# Binder edits against a CENP-V/GFA domain-containing protein

The target is a CENP-V/GFA domain-containing protein from Pseudomonadota.

Target sequence: MTDAPAIRHGGCLCGAVRYEADWPPEALVLCHCTHCQKQAGSALSVVAALRRDALRIHGTLKTYEDRGTSGQPVWRKFCPECGSPVVTDTPAVEAQGMIFLKAGTLDETADLAPTLHYWTQSAQGWFPFDGQIACQKTQ

Starting binder: GPEERLEKLKRELKIAALFAEEAPPSDEELFRFIVEVVRQLHRLFGASYDLIVELFSEEMMKVIYEEEKEETRRIFAAAKEYLREHQ

Predicted starting complex, target first:
Amino acid sequence: MTDAPAIRHGGCLCGAVRYEADWPPEALVLCHCTHCQKQAGSALSVVAALRRDALRIHGTLKTYEDRGTSGQPVWRKFCPECGSPVVTDTPAVEAQGMIFLKAGTLDETADLAPTLHYWTQSAQGWFPFDGQIACQKTQ
Amino acid sequence: GPEERLEKLKRELKIAALFAEEAPPSDEELFRFIVEVVRQLHRLFGASYDLIVELFSEEMMKVIYEEEKEETRRIFAAAKEYLREHQ
């Protein structure tokens, strides 16, 4: 038996890219890796790991092809007009039926409750937890 | 029940393996990432370090290229030994 999931809405800063996302995601994570920091222009990304069929995107995203651990491409997708990063994808993510949404682009974010921190070894030293050990934060 | 908890743990480890692809780490950085994932999921699910490491390795082998597997297995083995010594 399944309950119908809530639907959340979001998009890029300028509105040219909009989406609907079935909620909750499979995971909601704070990713501290240096590539996330650079792409987000921030200390981290808030990432919702969604099933691919849970996300419906309207508008056109541009792709920057980065490289990951295995040498596979990492497709960092953003609005070409305003630069907002919206999704990250890889061949592995796609093959597993998943997609990563940048949850900071949701219209309403105050009730988000990320439970996991990944790549804390590259976290900014001023971020409020004790260095190499991730702490779980509830919003 | 216990079967549902195990399946949820496997799903979390599938996702963690996908996050490993986010950046090109050194072996040392991947080792540290594995340890941080295992410790967080041990805290959340209560499963043993050995079980979590084994399941995580299985999920990682599904997402990396064949030529990366031998080195990655060595890194997982090192993480398993480290976690046994640093419980």
């Amino acid at each position: 038996m399944t309950d119908a999931p809530a639907i959340r809405h979001g998009g890029c800063l300028c509105g040219a890219v909009r989406y609907e996302a079935d909620w909750p995601p499979e995971a909601l994570v704070l990713c501290h890796c240096t590539h996330c920091q650079k792409q987000a222009g921030s200390a981290l990304s808030v990432v919702a790991a969604l099933r691919r069929d849970a996300l419906r995107i309207h508008g056109t995203l541009k792709t920057y092809e980065d490289r990951g651990t295995s040498g596979q491409p990492v497709w960092r997708k953003f609005c070409p007009e305003c630069g907002s990063p919206v999704v990250t994808d890889t061949p592995a993510v796609e093959a597993q039926g998943m997609i990563f949404l940048k949850a900071g682009t949701l219209d309403e974010t105050a009730d988000l409750a990320p439970t996991l921190h990944y790549w804390t070894q590259s976290a900014q030293g001023w971020f409020p937890f004790d260095g190499q050990i991730a702490c779980q934060k509830t919003q | 029940g216990p079967e549902e908890r195990l399946e949820k743990l496997k799903r979390e480890l599938k996702i963690a393996a996908l996050f490993a692809e986010e950046a090109p780490p050194s072996d040392e950085e991947l080792f540290r990432f594995i340890v941080e994932v295992v410790r967080q999921l041990h805290r959340l699910f209560g499963a043993s370090y050995d079980l979590i490491v084994e399941l995580f390795s299985e999920e990682m082998m599904k997402v990396i290229y064949e030529e990366e597997k031998e080195e990655t297995r060595r890194i997982f083995a090192a993480a398993k030994e480290y976690l046994r010594e640093h419980q």

All structures and binding outcomes here are computed predictions, untested by experiment.

## Glu29 to Asp and Phe33 to Tyr

The binder's Glu29 touches target Gln121, and its Phe33 rests against target Tyr118 and Trp119. What happens when they become Asp and Tyr?

Predicted binding is about the same, so the starting binder remains the current lead. Both conservative replacements keep their contacts.

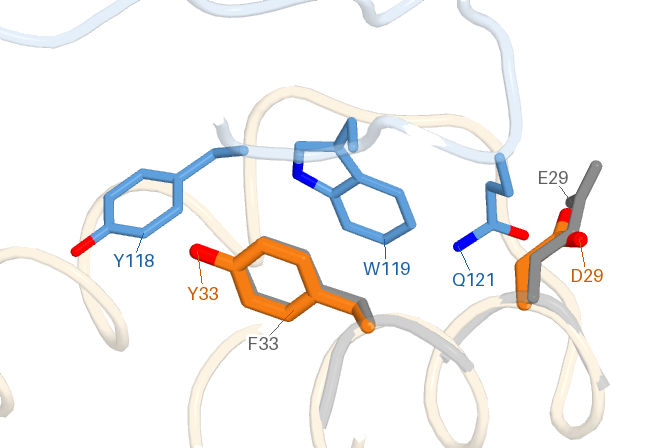
Phe33 to Tyr and Glu29 to Asp, with old side chains gray, new ones orange, and target Tyr118, Trp119 and Gln121 blue. Dashes in these pictures mark polar contacts in a single prediction; the text counts only contacts that most of the models share.

## Glu36 to Gln

Binder Glu36 lies against target Tyr118, Trp119 and Thr120, hydrogen-bonding to the backbone of the latter two. Can neutral Gln stand in?

This mutant is a poorer predicted binder. Gln keeps the hydrogen bonds and adds one to target Gln121, but no longer packs against Tyr118, while binder Glu29 loses its packing with Gln121. A charged carboxylate may suit this backbone better.

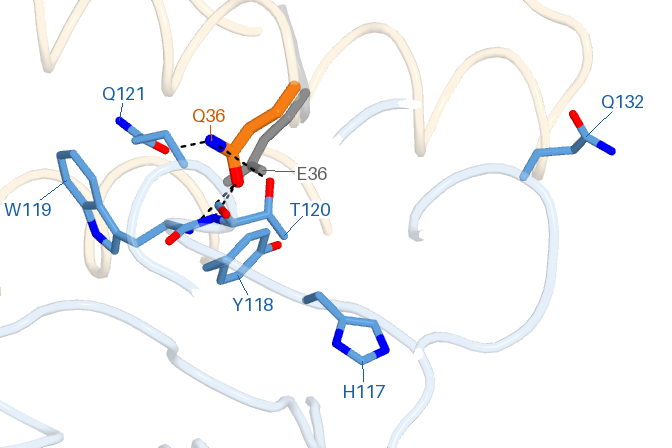
Glu36 to Gln beside target Tyr118, Trp119, Thr120 and Gln121.

## Ala16 to Leu and Glu36 to Ser

Ala16, in the binder's first helix, touches target Tyr118, as does Glu36 in the second. How does Leu16 with Ser36 fare?

Predicted binding is far weaker. No reliable bound arrangement emerges, so contacts cannot explain the loss. Leu may crowd the interface and Ser may fall short of Glu's partners, but their effects are not separated.

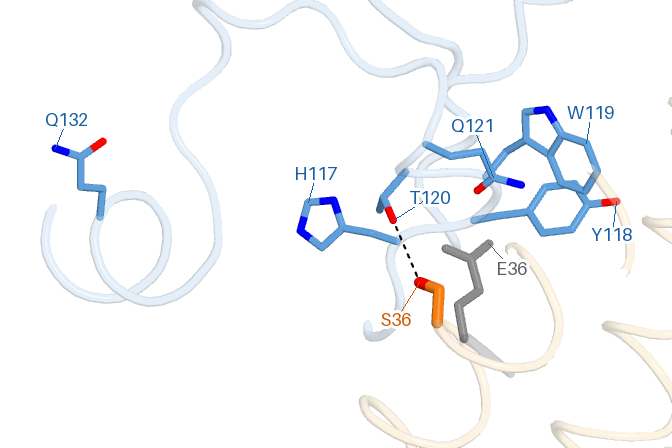
Glu36 to Ser beside target Tyr118, Trp119 and Thr120.

## Ala16 to Trp

What if the binder's small Ala16, against target Tyr118, alone becomes Trp?

The mutant comes out far behind in the prediction. Trp reaches target Leu116 as well, but binder Phe19 loses contact with target Cys31 and Trp119, and binder Ala23 loses a backbone bond to target Thr69. The bulk probably keeps the helix from seating closely.

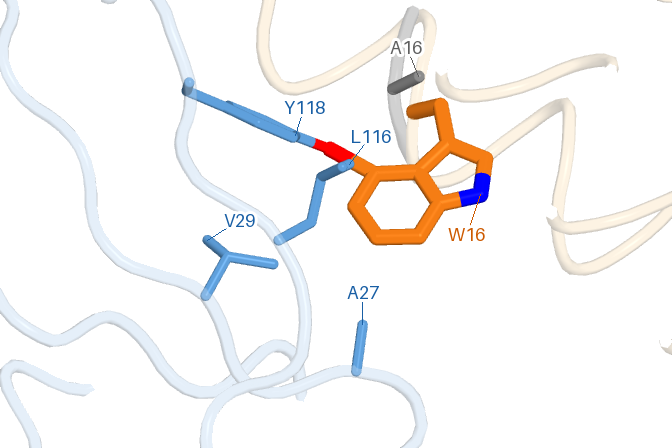
Ala16 to Trp among target Ala27, Val29, Leu116 and Tyr118.

## Ala23 to Pro and Glu29 to Asp

Ala23, in a binder loop, touches target Cys33 and bonds through its backbone to target Thr69. What does Pro do here, paired with Asp replacing binder Glu29 beside target Gln121?

The pair is expected to hurt. Asp29 hydrogen-bonds to Gln121, but Pro23 only grazes Thr69, and its neighbors lose contacts with target Arg76 and His35. Proline, rigid and lacking a backbone NH, is the likelier cause, since Asp29 is tolerated alongside Tyr33.

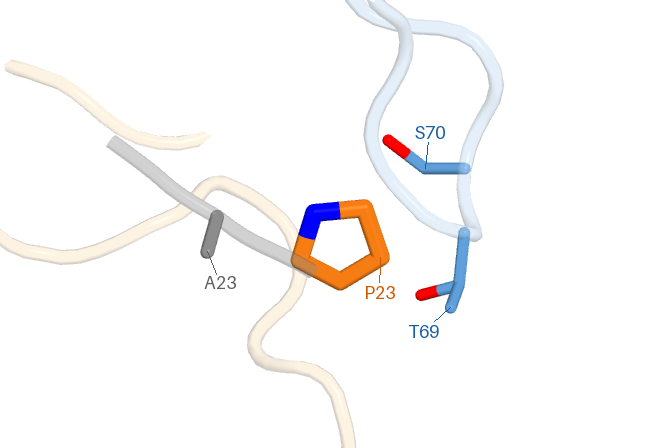
Ala23 to Pro near target Thr69 and Ser70, with the old binder overlaid on the new pose.

## Glu21 to Ile and Glu22 to Met

Binder Glu21 hydrogen-bonds to target Ser70, and binder Glu22 forms a salt bridge with target Arg76. What follows when they become Ile and Met?

Predicted binding is stronger, and this mutant becomes the current lead. Ile21 touches target Thr69 and takes over a backbone bond to it from binder Ala23. Met22 gives up the salt bridge to lie against target Val74, Thr90 and Phe100. Covering that largely nonpolar patch plausibly helps, though neither edit is isolated.

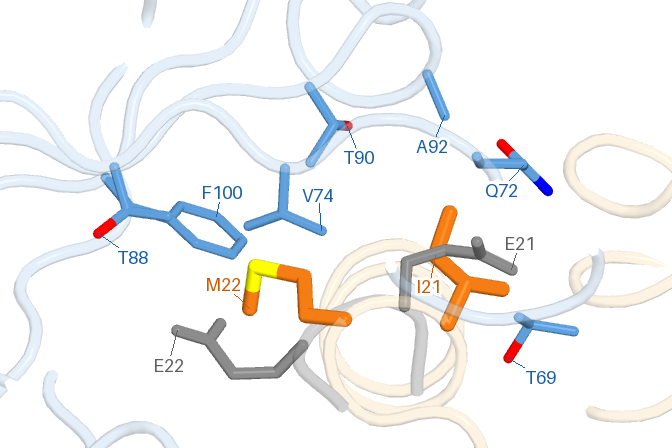
Glu22 to Met and Glu21 to Ile near target Thr69, Val74, Thr90 and Phe100.

## Phe19 to His

Binder Phe19 nestles among target Val29, Cys31, Val47, Phe100 and Tyr118. How does the smaller, more polar His compare?

The prediction is essentially level, and Phe stays. His keeps only the contacts with Cys31, Phe100 and Tyr118, so the contacts alone do not explain the tie.

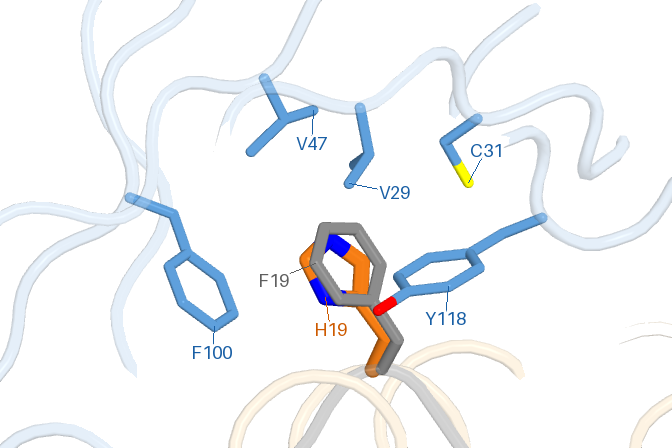
Phe19 to His among target Val29, Cys31, Val47, Phe100 and Tyr118.

## Arg11 to Met and Glu12 to Gln

The binder's Arg11 forms a salt bridge with target Glu26, which its Glu12 only brushes. What comes of Met11 with Gln12?

This better predicted binder becomes the current lead. Met11 packs against target Glu26 and Met98, and Gln12 hydrogen-bonds to the Glu26 backbone. Either contact could contribute, as could removing the binder's negative charge near Glu26.

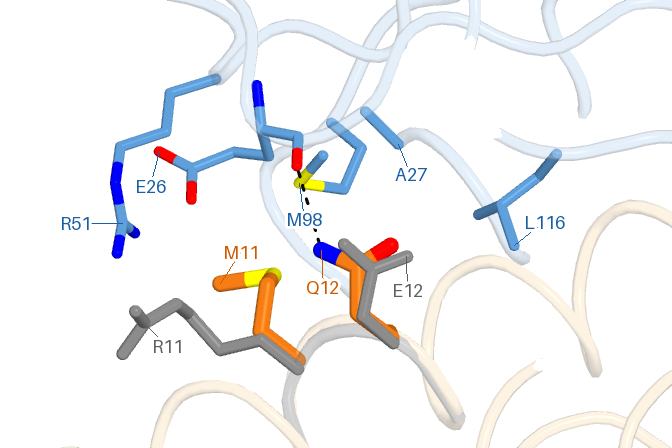
Glu12 to Gln and Arg11 to Met near target Glu26, Ala27 and Met98.

## Arg39 to His

Binder Arg39, in the second helix, scarcely reaches target Gln136. Does His make a difference?

Predicted binding hardly moves, and the edit is dropped. His finds no lasting partner, suggesting a peripheral position.

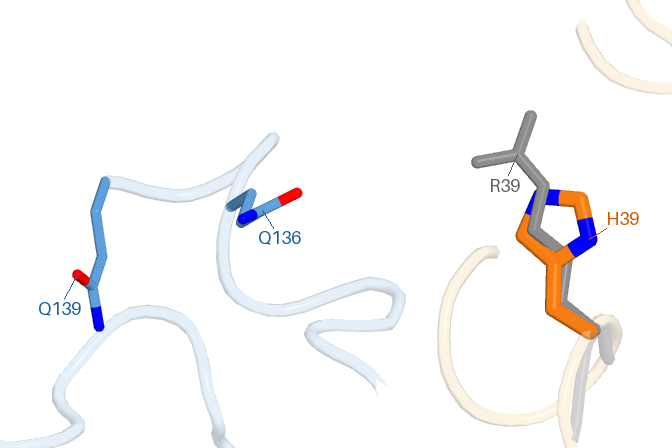
Arg39 to His near target Gln136 and Gln139.

## Met11 to Asp and Val37 to Ile

Binder Met11 touches target Glu26 and Met98, while binder Val37 meets target Tyr118. How do Asp11 and Ile37 fare?

They fall behind the current lead in the prediction. Ile37 still meets Tyr118, but Asp11 puts a negative charge beside Glu26, and binder Leu18 and Phe19 lose contacts. Repulsion is a likely cause, although Ile37 may contribute.

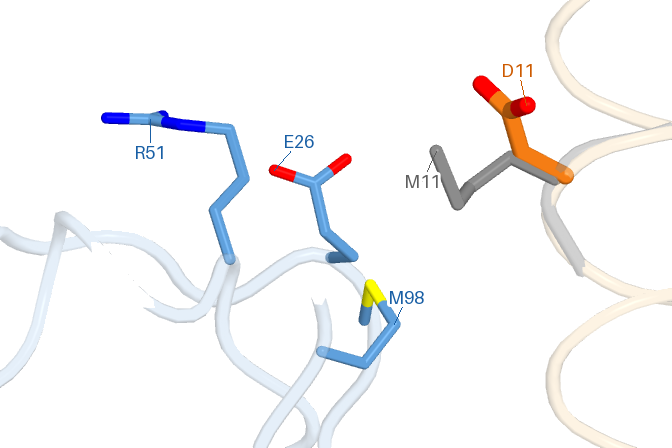
Met11 to Asp near target Glu26, Arg51 and Met98.

## Glu68 to Tyr

Glu68, in the binder's fourth helix, touches and hydrogen-bonds to target Ser70. What does Tyr change?

The two designs are comparable predicted binders, so Glu remains. Tyr touches Ser70 without the hydrogen bond, which appears dispensable.

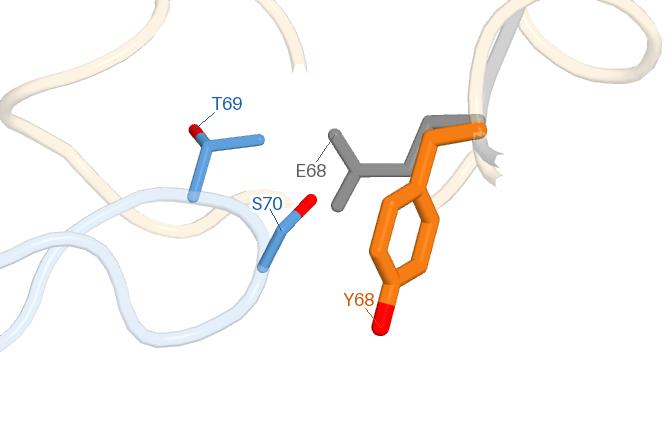
Glu68 to Tyr beside target Thr69 and Ser70.

## Met22 to Gln

Binder Met22 covers target Val74, Thr90 and Phe100. What happens with polar Gln?

The prediction shows little change, and Met is kept. Gln touches only Phe100, suggesting that Met's wider packing does not by itself explain the earlier gain.

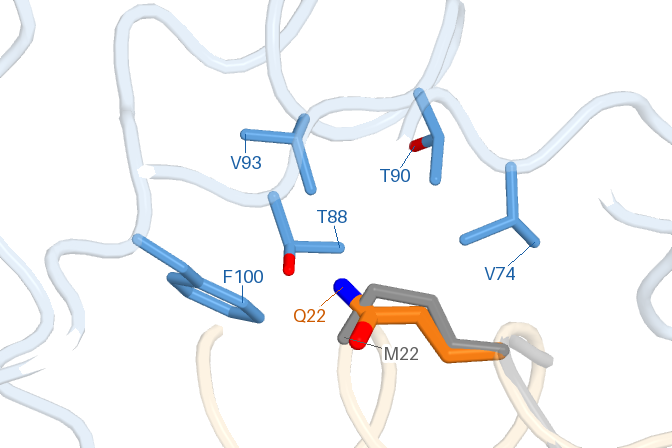
Met22 to Gln near target Val74, Thr90 and Phe100.

## Ile64 to Val and Glu70 to Pro

The binder's loop residue Ile64 skims target Gln72, and its Glu70 has no consistent target partner. Do Val64 and Pro70 matter?

They are expected neither to help nor to hurt, and are set aside. Val still skims Gln72 and Pro stays unengaged, so little seems at stake.

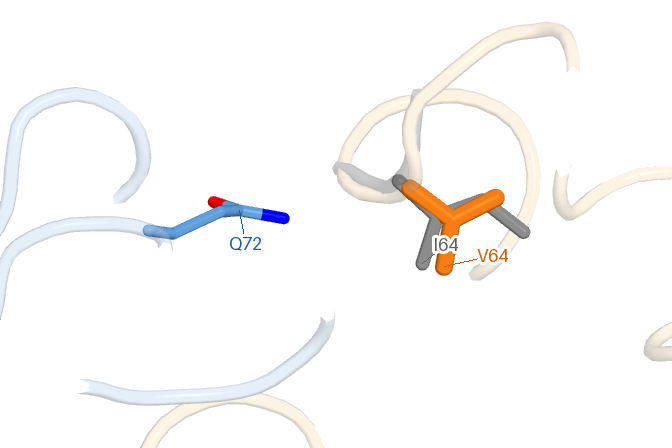
Ile64 to Val beside target Gln72.

## Ala16 to Tyr and Met22 to Tyr

Binder Ala16 faces target Tyr118, and binder Met22 meets target Val74, Thr90 and Phe100. What if both become Tyr?

The result is a far poorer predicted binder with a shifted pose. Tyr16 touches target Leu116, while Tyr22 reaches target Cys31, Cys36, Thr88 and Phe100 and hydrogen-bonds to target Lys102. Binder Phe19 loses its hold on target Cys31 and Trp119, as it does with Trp16. That points to crowding at position 16, without clearing Tyr22.

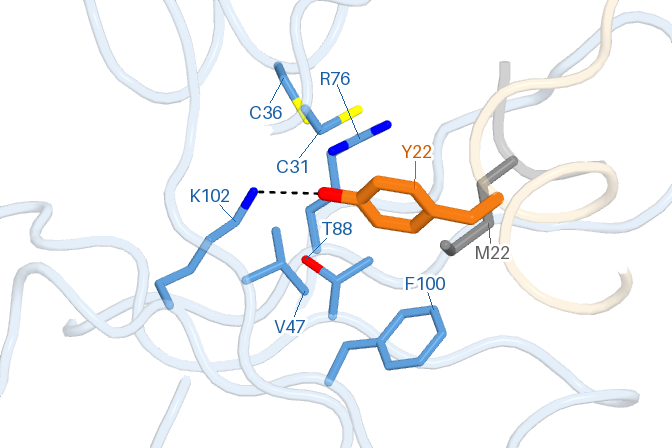
Met22 to Tyr among target Cys31, Cys36, Thr88, Phe100 and Lys102.

## Ile21 to Val and Glu29 to Asn

Binder Ile21 and Glu29 contact target Thr69 and Gln121, respectively, through packing and backbone bonds. How do the shorter Val and Asn compare?

The mutant ties in the prediction and is not carried forward. Asn29 keeps its backbone bond. Val21 only brushes Thr69, but binder Ala23 regains a backbone bond there, perhaps compensating.

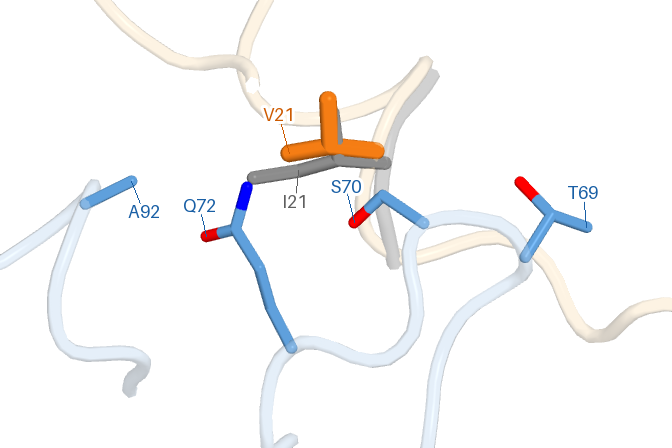
Ile21 to Val near target Thr69, Ser70 and Gln72.

## Ile15 to Asn and Arg39 to Phe

Binder Ile15 sits against target Glu26, Ala27, Ala49 and Met98, while binder Arg39 grazes target Gln136. What do Asn15 and Phe39 bring?

Predicted binding is weaker. Phe39 rests on Gln136, but Asn15 hardly reaches Ile's partners. Losing nonpolar packing on these target strands probably matters most, though the edits are not tested apart.

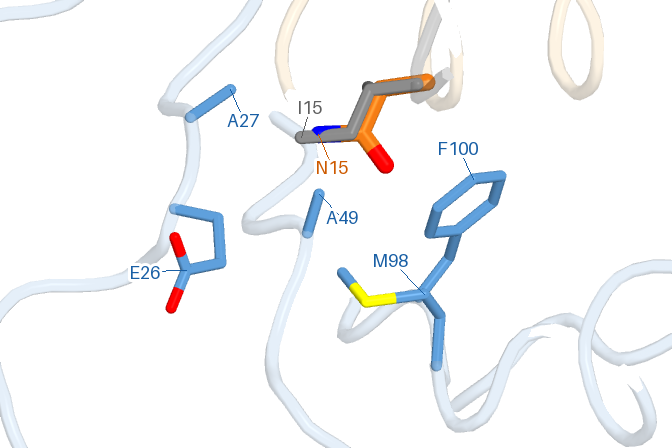
Ile15 to Asn near target Glu26, Ala27, Ala49 and Met98.

## Arg32 to Lys

Binder Arg32 leans on target Gln121. Can Lys do likewise?

Predicted binding holds steady, and Arg stays. Lys, also long and positive, makes the same contact.

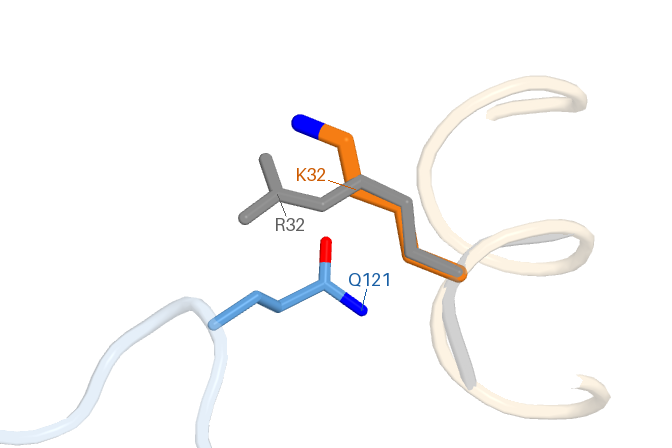
Arg32 to Lys beside target Gln121.

## Ile21 to Leu

Binder Ile21 touches and hydrogen-bonds to target Thr69. Does Leu's different branching matter?

The prediction is much the same, leaving the current lead in place. Leu keeps the packing and the bond between backbones, so exact shape seems unimportant.

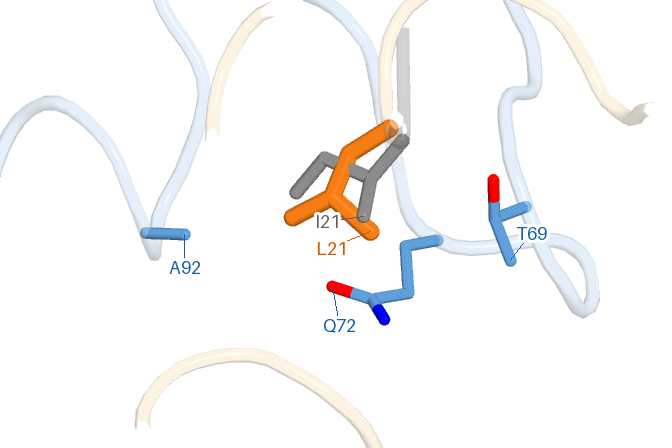
Ile21 to Leu near target Thr69, Gln72 and Ala92.

## Pro25 to His

Pro25, in the loop after the binder's first helix, rests on target Trp119. What does His do there?

The mutant comes out ahead in the prediction and becomes the current lead. His keeps the Trp119 contact while touching and hydrogen-bonding to target Thr69. Bridging the two probably outweighs the packing lost at binder Ile21 and Glu68.

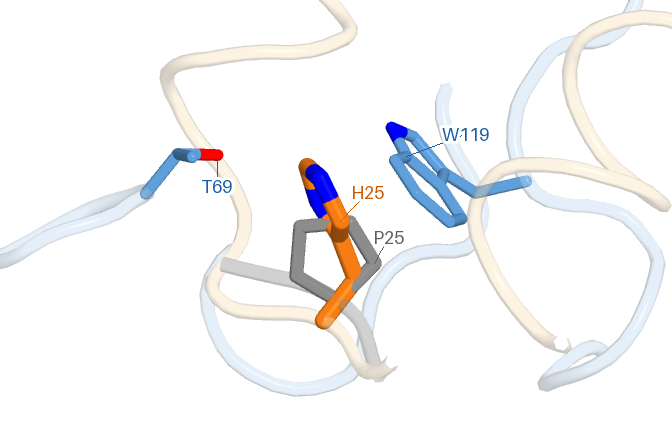
Pro25 to His beside target Thr69 and Trp119.

## What this target wants from a binder

The best design overall carries Arg11 to Met, Glu12 to Gln, Glu21 to Ile, Glu22 to Met and Pro25 to His. It is a far better predicted binder than the start, with a confidently modelled interface.

Final binder: GPEERLEKLKMQLKIAALFAIMAPHSDEELFRFIVEVVRQLHRLFGASYDLIVELFSEEMMKVIYEEEKEETRRIFAAAKEYLREHQ

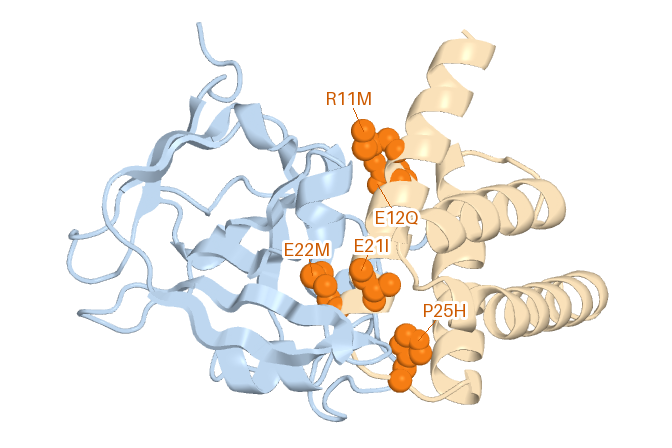
The final complex, with the target pale blue, the binder pale orange and side chains that differ from the start as orange spheres.

Along the binder's first helix, the predictions favor nonpolar Ile15 and a small Ala16 against target Tyr118. Binder Leu18 and Phe19 pack broadly around target Phe100, with a His ring also tolerated at 19. Uncharged pairs at binder positions 11 and 12, and at 21 and 22, are favored over the original charged ones, with some freedom of shape in the latter pair.

Further along, the predictions favor a binder backbone free to bond with target Thr69, and binder His25 spanning target Thr69 and Trp119. In the second helix, they prefer Glu36 against the backbone of target Trp119 and Thr120, with Phe or Tyr at binder position 33. Binder positions 29, 32, 39, 64, 68 and 70 appear more permissive.

The predictions argue most strongly against bulk at binder position 16. They also disfavor Gln at 36 and, judging from paired edits, Asp at 11, Asn at 15 and Pro at 23.